User: This minibinder is designed against a C_GCAxxG_C_C family protein from Methanomassiliicoccales. How does it sit?

Target: MIAEKEIAEKFTQGFDCAMVVLGEVAEDLGIEQEEAYRLASCFGVGMMQGSICGAVSAAFIAIGYKYGNTKPNDVSQKNLVLAKREEFVEEFTNEFGDISCPGLVKLDLRIPEEMEKARERKILSEFCPKVCLRSTNLIKTILE

Starting design: NEEDEEIEREAREWLKIIIKILKDDEVNGFELNFLLYRFYKVWYRLYGDGAEERLEELVRDVAEEMGSDDFEEVLEVVIDFMRDMRR

Here is the predicted structure of the unmutated complex.
Amino acid sequence: MIAEKEIAEKFTQGFDCAMVVLGEVAEDLGIEQEEAYRLASCFGVGMMQGSICGAVSAAFIAIGYKYGNTKPNDVSQKNLVLAKREEFVEEFTNEFGDISCPGLVKLDLRIPEEMEKARERKILSEFCPKVCLRSTNLIKTILE
Amino acid sequence: NEEDEEIEREAREWLKIIIKILKDDEVNGFELNFLLYRFYKVWYRLYGDGAEERLEELVRDVAEEMGSDDFEEVLEVVIDFMRDMRR
Repeated sequence: MIAEKEIAEKFTQGFDCAMVVLGEVAEDLGIEQEEAYRLASCFGVGMMQGSICGAVSAAFIAIGYKYGNTKPNDVSQKNLVLAKREEFVEEFTNEFGDISCPGLVKLDLRIPEEMEKARERKILSEFCPKVCLRSTNLIKTILE
Repeated sequence: NEEDEEIEREAREWLKIIIKILKDDEVNGFELNFLLYRFYKVWYRLYGDGAEERLEELVRDVAEEMGSDDFEEVLEVVIDFMRDMRR
């Protein structure tokens, strides 16, 4: 199991929150870690758009990979993946209050002054690693 | 115009943060990549294909404003990123 400091070190090495989270559950999905990194690589920092947290995006990818519907008109499989998705969203929101990057960190990182505040508050070095670790563990629970 | 001045002001603010982060003993690659992306989007919105040729003057100007003597390193990092985004 990865520790918060290891996640922060991966950020230093250029991995983002989505890559770290999906990479840590790759084995549970039966895929190579390198492939998980590739799949997640566009979703960090609220998809670069101040949108959904990268850890949540990774969860959606993982849940979709295991439970997603692939056939036309497969209503029951669609309902299953949506139920698993909702399980993650409910638990994540109960703990963190929001699924969006700006809602979680209470700052909009697309604004220079707010990015400076985020650096001063150690959001990426301390807070986001906690989010990633908790998200990883929650995903593993849901995937069982 | 006023919109162009606001866009240039934003680009300068992103660049100031990039200059600060590059002075860290261990640069956070995730943070640097995000900052470079933000700068690129704003600077290219302002100048398009002319963005690269105007970059050296901007970096020199902002570095001087901040009292930084890291001009050459900053320029290399930013210009390499901009070229990668276009190639």

Model: It uses two helices and their connecting loop. On the first helix, Trp14 lies against the target's Arg110, Ile111, Pro112 and Met115. On the second, Gly29 and Phe30 form backbone hydrogen bonds with the target's Thr12 and Phe11, while Phe34 meets its Val45, Met48, Leu109 and Met115. The binder's Lys20 makes a salt bridge to the target's Glu116, as Asp24 and Glu31 do to its Arg119.

All structures here, and every gain, loss or tie, are computed rather than measured. Each round changes the incumbent, the best binder so far.

User: Would tyrosine in place of both Glu13 and Trp14 tighten or loosen the grip?

Model: Loosen it, by prediction. Tyr13 hydrogen-bonds to the target's Glu116 and Tyr14 to its Arg110 backbone, but position 14 loses the target's Ile111 and Met115. New hydrogen bonds may not repay the loss of tryptophan's broad nonpolar contact.

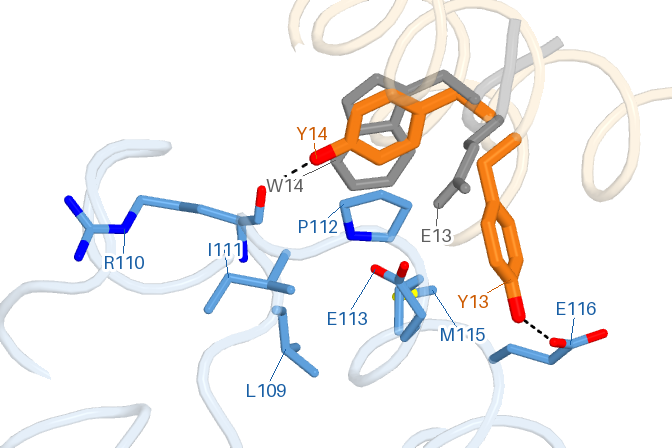
Tyrosines at 13 and 14 near the target's Arg110, Pro112 and Glu116, with old side chains gray, new ones orange and target residues blue. In every panel, a dashed line is a polar contact in that particular model; only those that persist from model to model count as bonds in the text.

User: Describe the consequence of glycine in place of Lys20 with arginine in place of Tyr37.

Model: Decline, as modelled. Arg37 still touches the target's Met48, but Gly20 gives up the salt bridge to its Glu116. Glycine also tends to destabilize helices, though either change could be responsible.

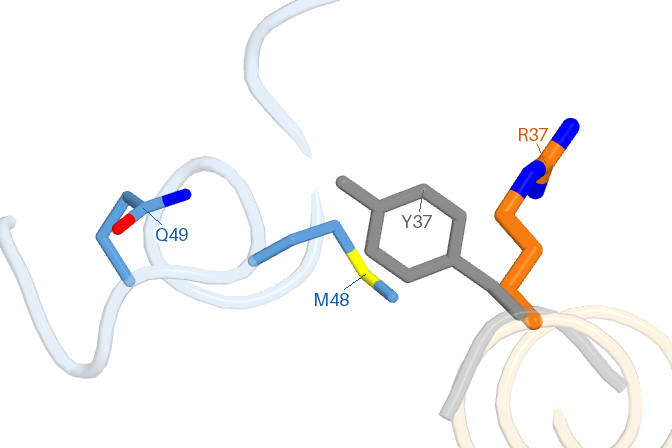
Arginine in place of Tyr37, beside the target's Met48 and Gln49.

User: Good or bad for binding: glutamine in place of Trp14 with aspartate in place of Glu31?

Model: Very bad, the predictions say. No reliable complex emerges, so new contacts are unknown. Glutamine lacks the large ring, and the shorter aspartate may fall short of the target's Arg119.

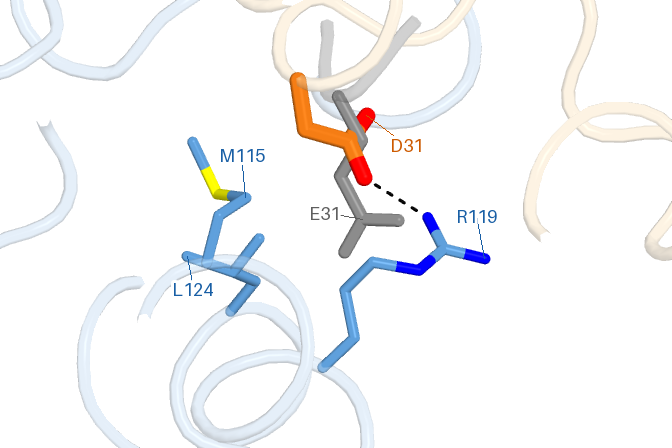
Aspartate in place of Glu31, with the target's Met115, Arg119 and Leu124.

User: Tell me what isoleucine in place of Trp14 with glutamate in place of Ile21 does to affinity.

Model: It sharply lowers predicted affinity, leaving the binder's placement uncertain. Ile21 only grazes the target's Arg119, so suspicion falls on position 14, where a smaller hydrophobic side chain may not span the same surface.

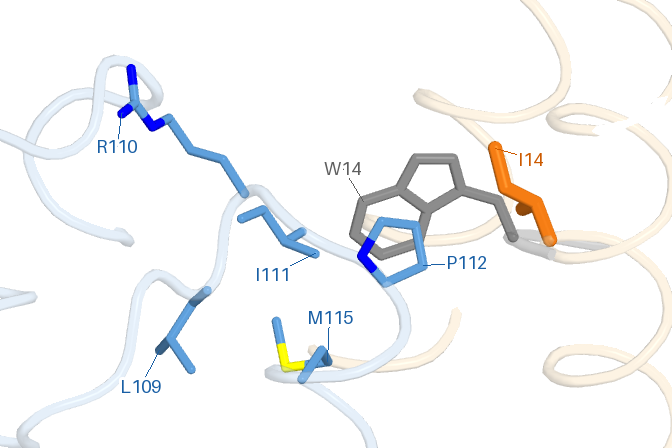
Isoleucine in place of Trp14, with the target's Arg110, Ile111, Pro112 and Met115.

User: Is leucine in place of Glu31 with glutamine in place of Arg38 predicted to strengthen or weaken binding?

Model: Predicted to weaken it. Leu31 touches the target's Met115, Arg119 and Leu124 but cannot form the salt bridge. Gln38 lets go of the target's Arg110, so there are two plausible causes.

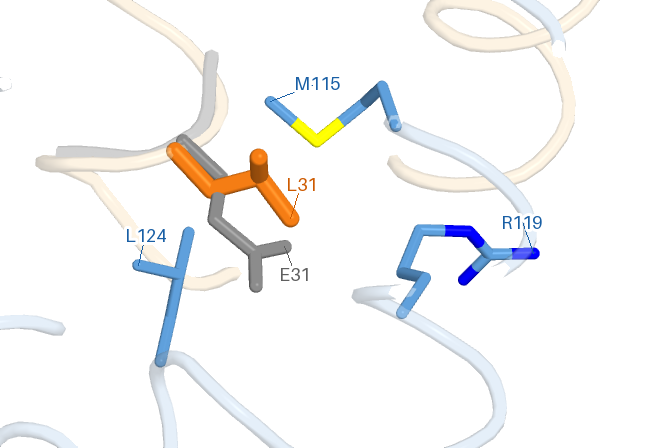
Leucine in place of Glu31, near the target's Met115, Arg119 and Leu124.

User: Does tyrosine in place of Phe30 with arginine in place of Phe34 damage the interface?

Model: Yes, predicted binding suffers badly, and no dependable arrangement is found. Both original rings meet the target's Val45 in largely nonpolar surroundings, where a hydroxyl or a charge could be costly to bury.

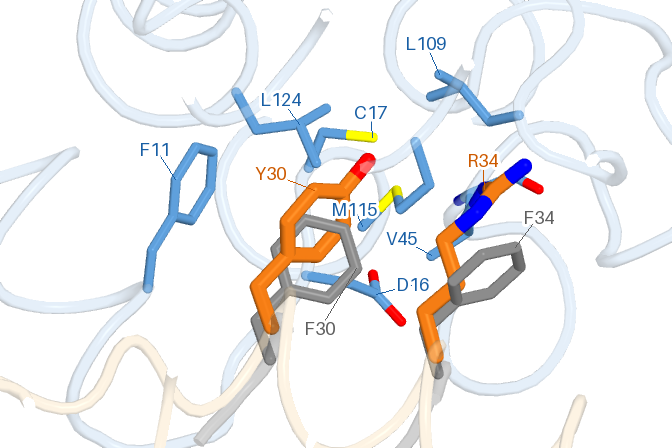
Tyrosine at 30 and arginine at 34, with the target's Phe11, Val45, Leu109 and Met115.

User: Would arginine in place of Phe34 alone tighten or loosen the grip?

Model: Loosen it greatly, in the model, again without a credible complex. This change suffices by itself, probably because the target's Val45, Met48, Leu109 and Met115 offer a positive charge no partner. The effect of Tyr30 remains unknown.

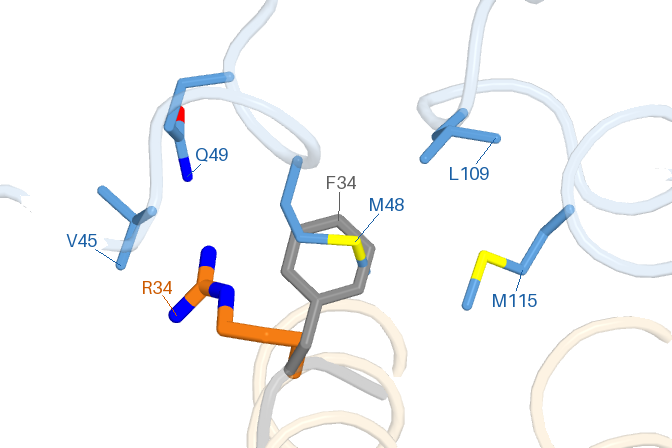
Arginine in place of Phe34, among the target's Val45, Met48, Leu109 and Met115.

User: What is the binding consequence of tryptophan in place of Arg38?

Model: None is expected. Tryptophan rests against the target's Arg110, as arginine does. Elsewhere, the binder's Tyr37 gains a hydrogen bond to the target's Gln49, while Glu26 slips off its Thr12. The incumbent stays.

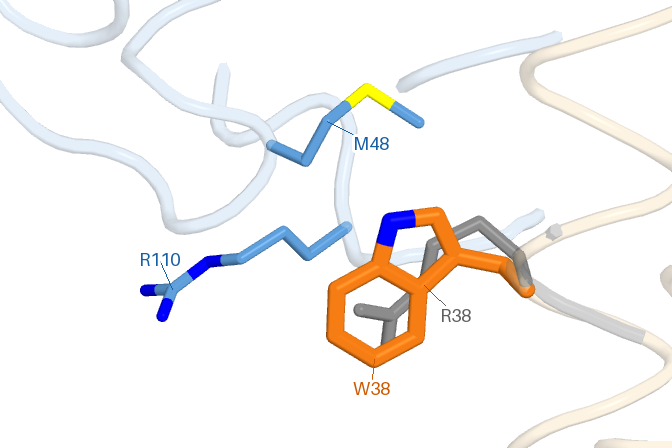
Tryptophan in place of Arg38, beside the target's Met48 and Arg110.

User: Good or bad: methionine in place of Arg38?

Model: Neither, by prediction. Methionine also keeps contact with the target's Arg110. Since arginine, tryptophan and methionine all serve, reach and packing seem to matter more here than charge.

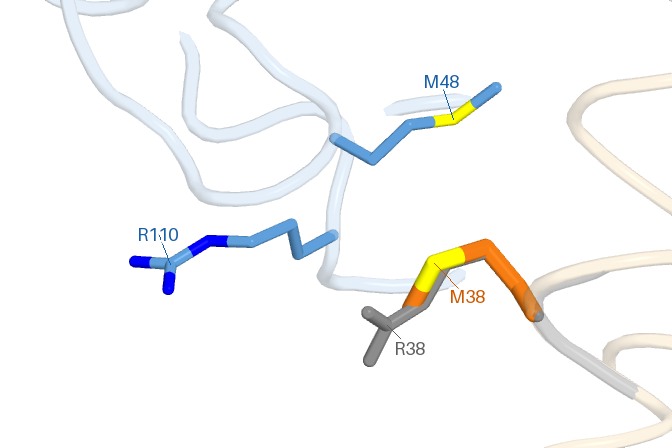
Methionine in place of Arg38, beside the target's Met48 and Arg110.

User: What does leucine in place of Gly29 do to affinity?

Model: It raises predicted affinity. The backbone hydrogen bond to the target's Thr12 survives, and the new side chain lies along its Thr12, Gln13 and Gly14. The binder's Asn28 and Phe30 also pick up the target's Thr12 and Leu124, respectively. Leucine probably covers surface that glycine leaves bare, and may steady the second helix. This becomes the incumbent.

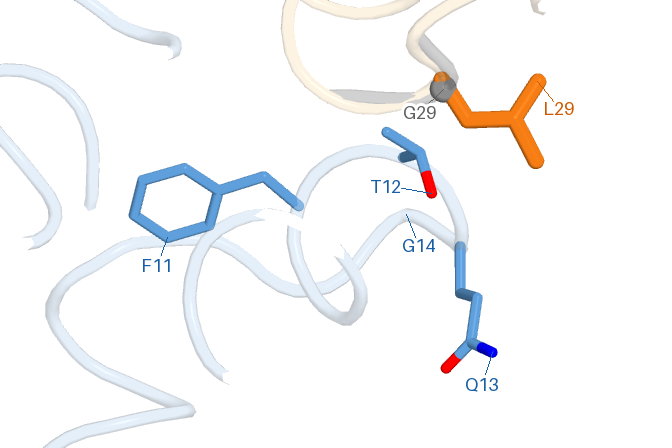
Leucine in place of Gly29, along the target's Thr12, Gln13 and Gly14.

User: Should valine in place of Trp14 with aspartate in place of Ile21 strengthen or weaken binding?

Model: It is predicted to weaken it severely, with no trustworthy placement. Valine is probably too small to cover the target's Arg110, Ile111, Pro112 and Met115, although aspartate, a poor helix former, may contribute.

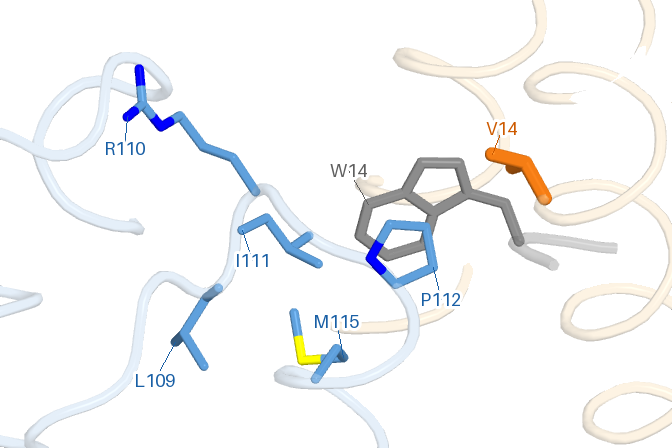
Valine in place of Trp14, with the target's Arg110, Ile111, Pro112 and Met115.

User: Does methionine in place of Ile21 damage the interface?

Model: No, modelled binding holds. Both side chains lean on the target's Arg119, so the exact shape seems unimportant. The incumbent keeps isoleucine.

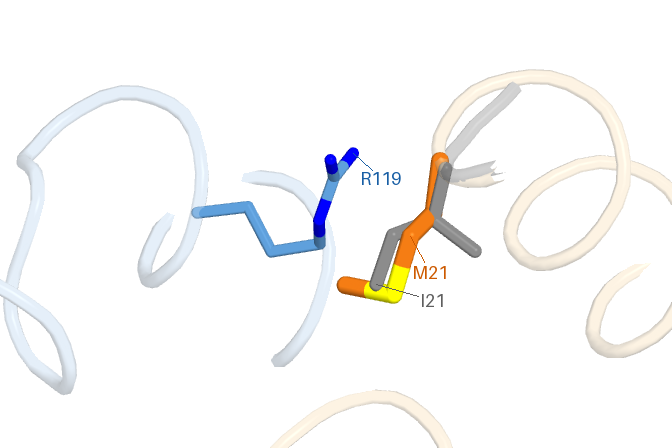
Methionine in place of Ile21, next to the target's Arg119.

User: Would histidine in place of Glu26 with tyrosine in place of Glu31 tighten or loosen the grip?

Model: Loosen it, as computed. His26 loses glutamate's hydrogen bond to the target's Thr12, and the binder's Leu29 stops packing there. Tyr31 touches the target's Met115, Arg119 and Leu124 but forfeits the salt bridge. Either lost polar interaction could matter.

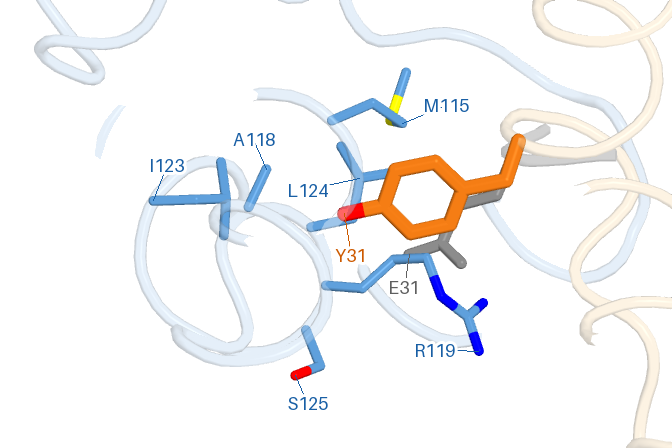
Tyrosine in place of Glu31, near the target's Met115, Arg119 and Leu124.

User: Give a verdict on the effect of alanine in place of Glu13 with leucine in place of Phe30.

Model: Improvement, by prediction. Ala13 still touches the target's Pro112. Leu30 keeps the backbone hydrogen bond and contact with the target's Phe11, Asp16 and Val45, but loses its Leu124. The contacts don't explain the gain, and neither change can be credited alone. Both join Leu29 in the new incumbent.

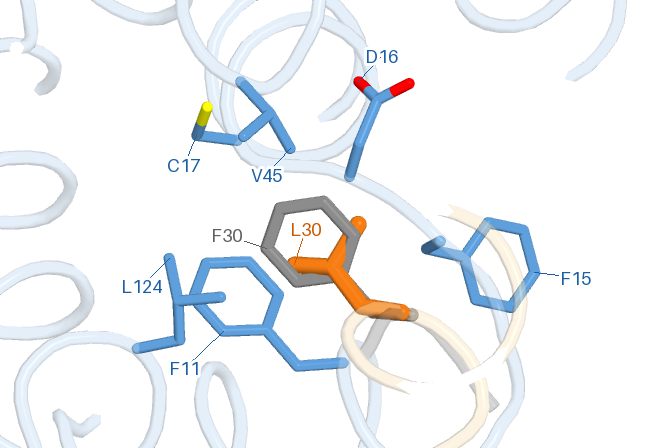
Leucine in place of Phe30, with the target's Phe11, Asp16, Val45 and Leu124.

User: Good or bad: tyrosine in place of Asn28 with aspartate in place of Glu31?

Model: Very bad, as modelled. Tyr28 adds contact with the target's Phe11 and Ser125, while Asp31 loses the salt bridge to its Arg119. That suggests the acid's length matters, though the bulky tyrosine may share responsibility.

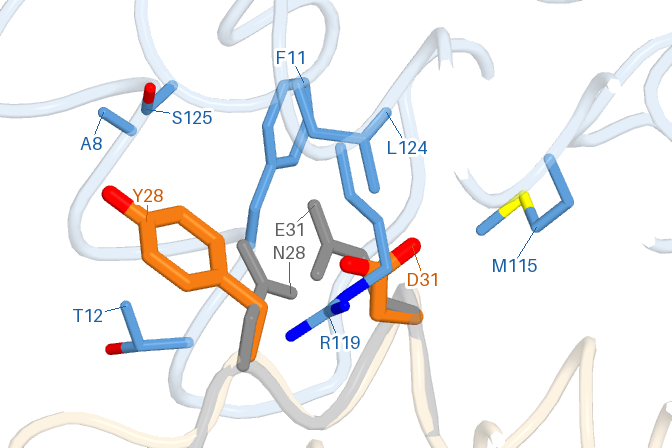
Tyrosine at 28 and aspartate at 31, with the target's Phe11, Thr12, Arg119 and Ser125.

User: Tell me what alanine in place of Ile21 with glutamine in place of Asp24 does to affinity.

Model: It leaves predicted affinity about unchanged. Ala21 hardly reaches the target's Arg119, but the binder's Ile17 now does, and Gln24 swaps the salt bridge for a hydrogen bond. The charge at 24 looks dispensable in this pairing. The incumbent stands.

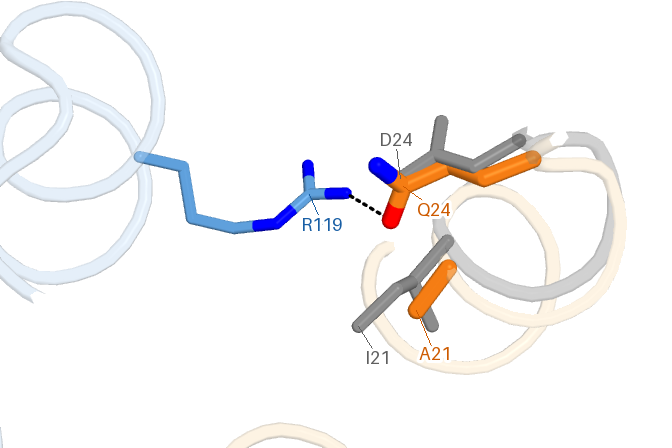
Alanine at 21 and glutamine at 24, beside the target's Arg119.

User: Is serine in place of Asn28 with isoleucine in place of Phe34 expected to strengthen or weaken binding?

Model: Neither; predicted binding stays about the same. Ser28 still meets the target's Thr12, and Ile34 keeps its Val45, Met48 and Met115 while losing Leu109. Nearby packing thins, but the binder's Tyr37 and Arg38 gain hydrogen bonds to the target's Gln49 and Met48 backbone, respectively. Position 34 apparently needs nonpolar character more than a ring. Neither change is kept.

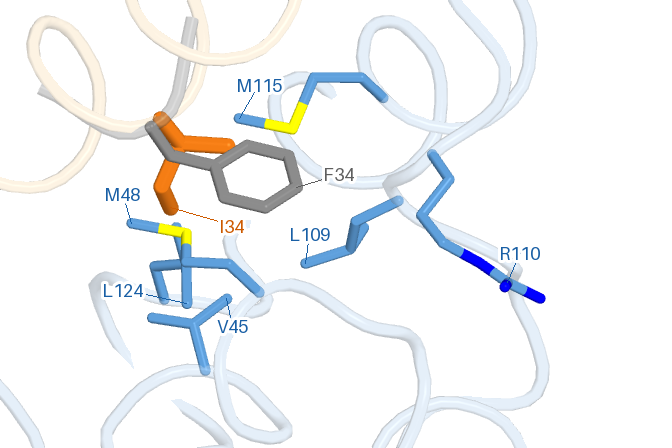
Isoleucine in place of Phe34, among the target's Val45, Met48, Leu109 and Met115.

User: Does isoleucine in place of Asn28 with glycine in place of Leu29 damage the interface?

Model: Yes, predicted binding suffers. Ile28 adds contact with the target's Phe11, but Gly29 keeps only its backbone hydrogen bond and no longer covers the target's Thr12, Gln13 and Gly14. That fits the earlier gain from leucine alone.

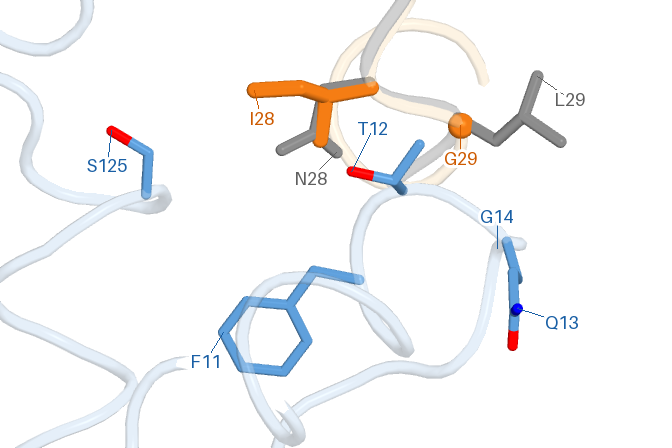
Isoleucine at 28 and glycine at 29, with the target's Phe11, Thr12, Gln13 and Gly14.

User: Which design is best overall?

Model: The one carrying Ala13, Leu29 and Leu30. It is predicted to bind far better than the start, with a confidently modelled interface.

Final design: NEEDEEIEREARAWLKIIIKILKDDEVNLLELNFLLYRFYKVWYRLYGDGAEERLEELVRDVAEEMGSDDFEEVLEVVIDFMRDMRR

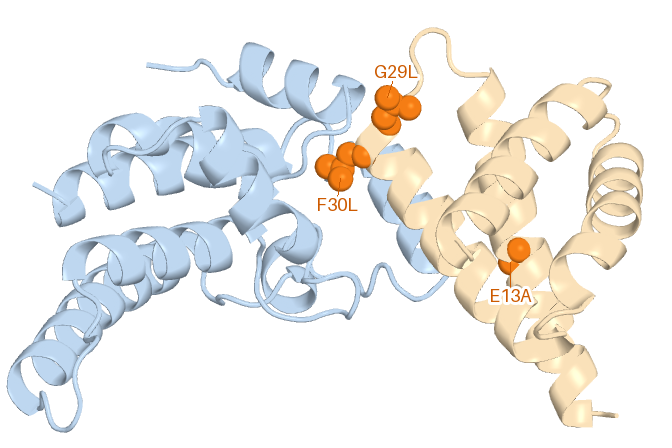
The final complex, with the target pale blue, the binder pale orange and side chains that differ from the start as orange spheres.

User: What does this target want from a binder?

Model: The predictions favor a nonpolar core: tryptophan at binder position 14 against the target's Pro112 and Met115, and phenylalanine, or perhaps isoleucine, at 34 against its Val45 and Met48. They favor leucine at 29 along the target's Thr12 to Gly14, with the backbone hydrogen bonds from 29 and 30 intact, and Leu30 together with Ala13. Glutamate at 31 appears to have the charge and length for the target's Arg119. Binder positions 21, 24 and 38 are more forgiving.

They argue most directly against arginine at 34 and glycine at 29. Every replacement of Trp14 or Glu31 also fares worse, though always alongside another change, and the same caveat applies to the single losses involving Lys20 and Glu26. Extra contacts elsewhere do not appear to make up for giving these up.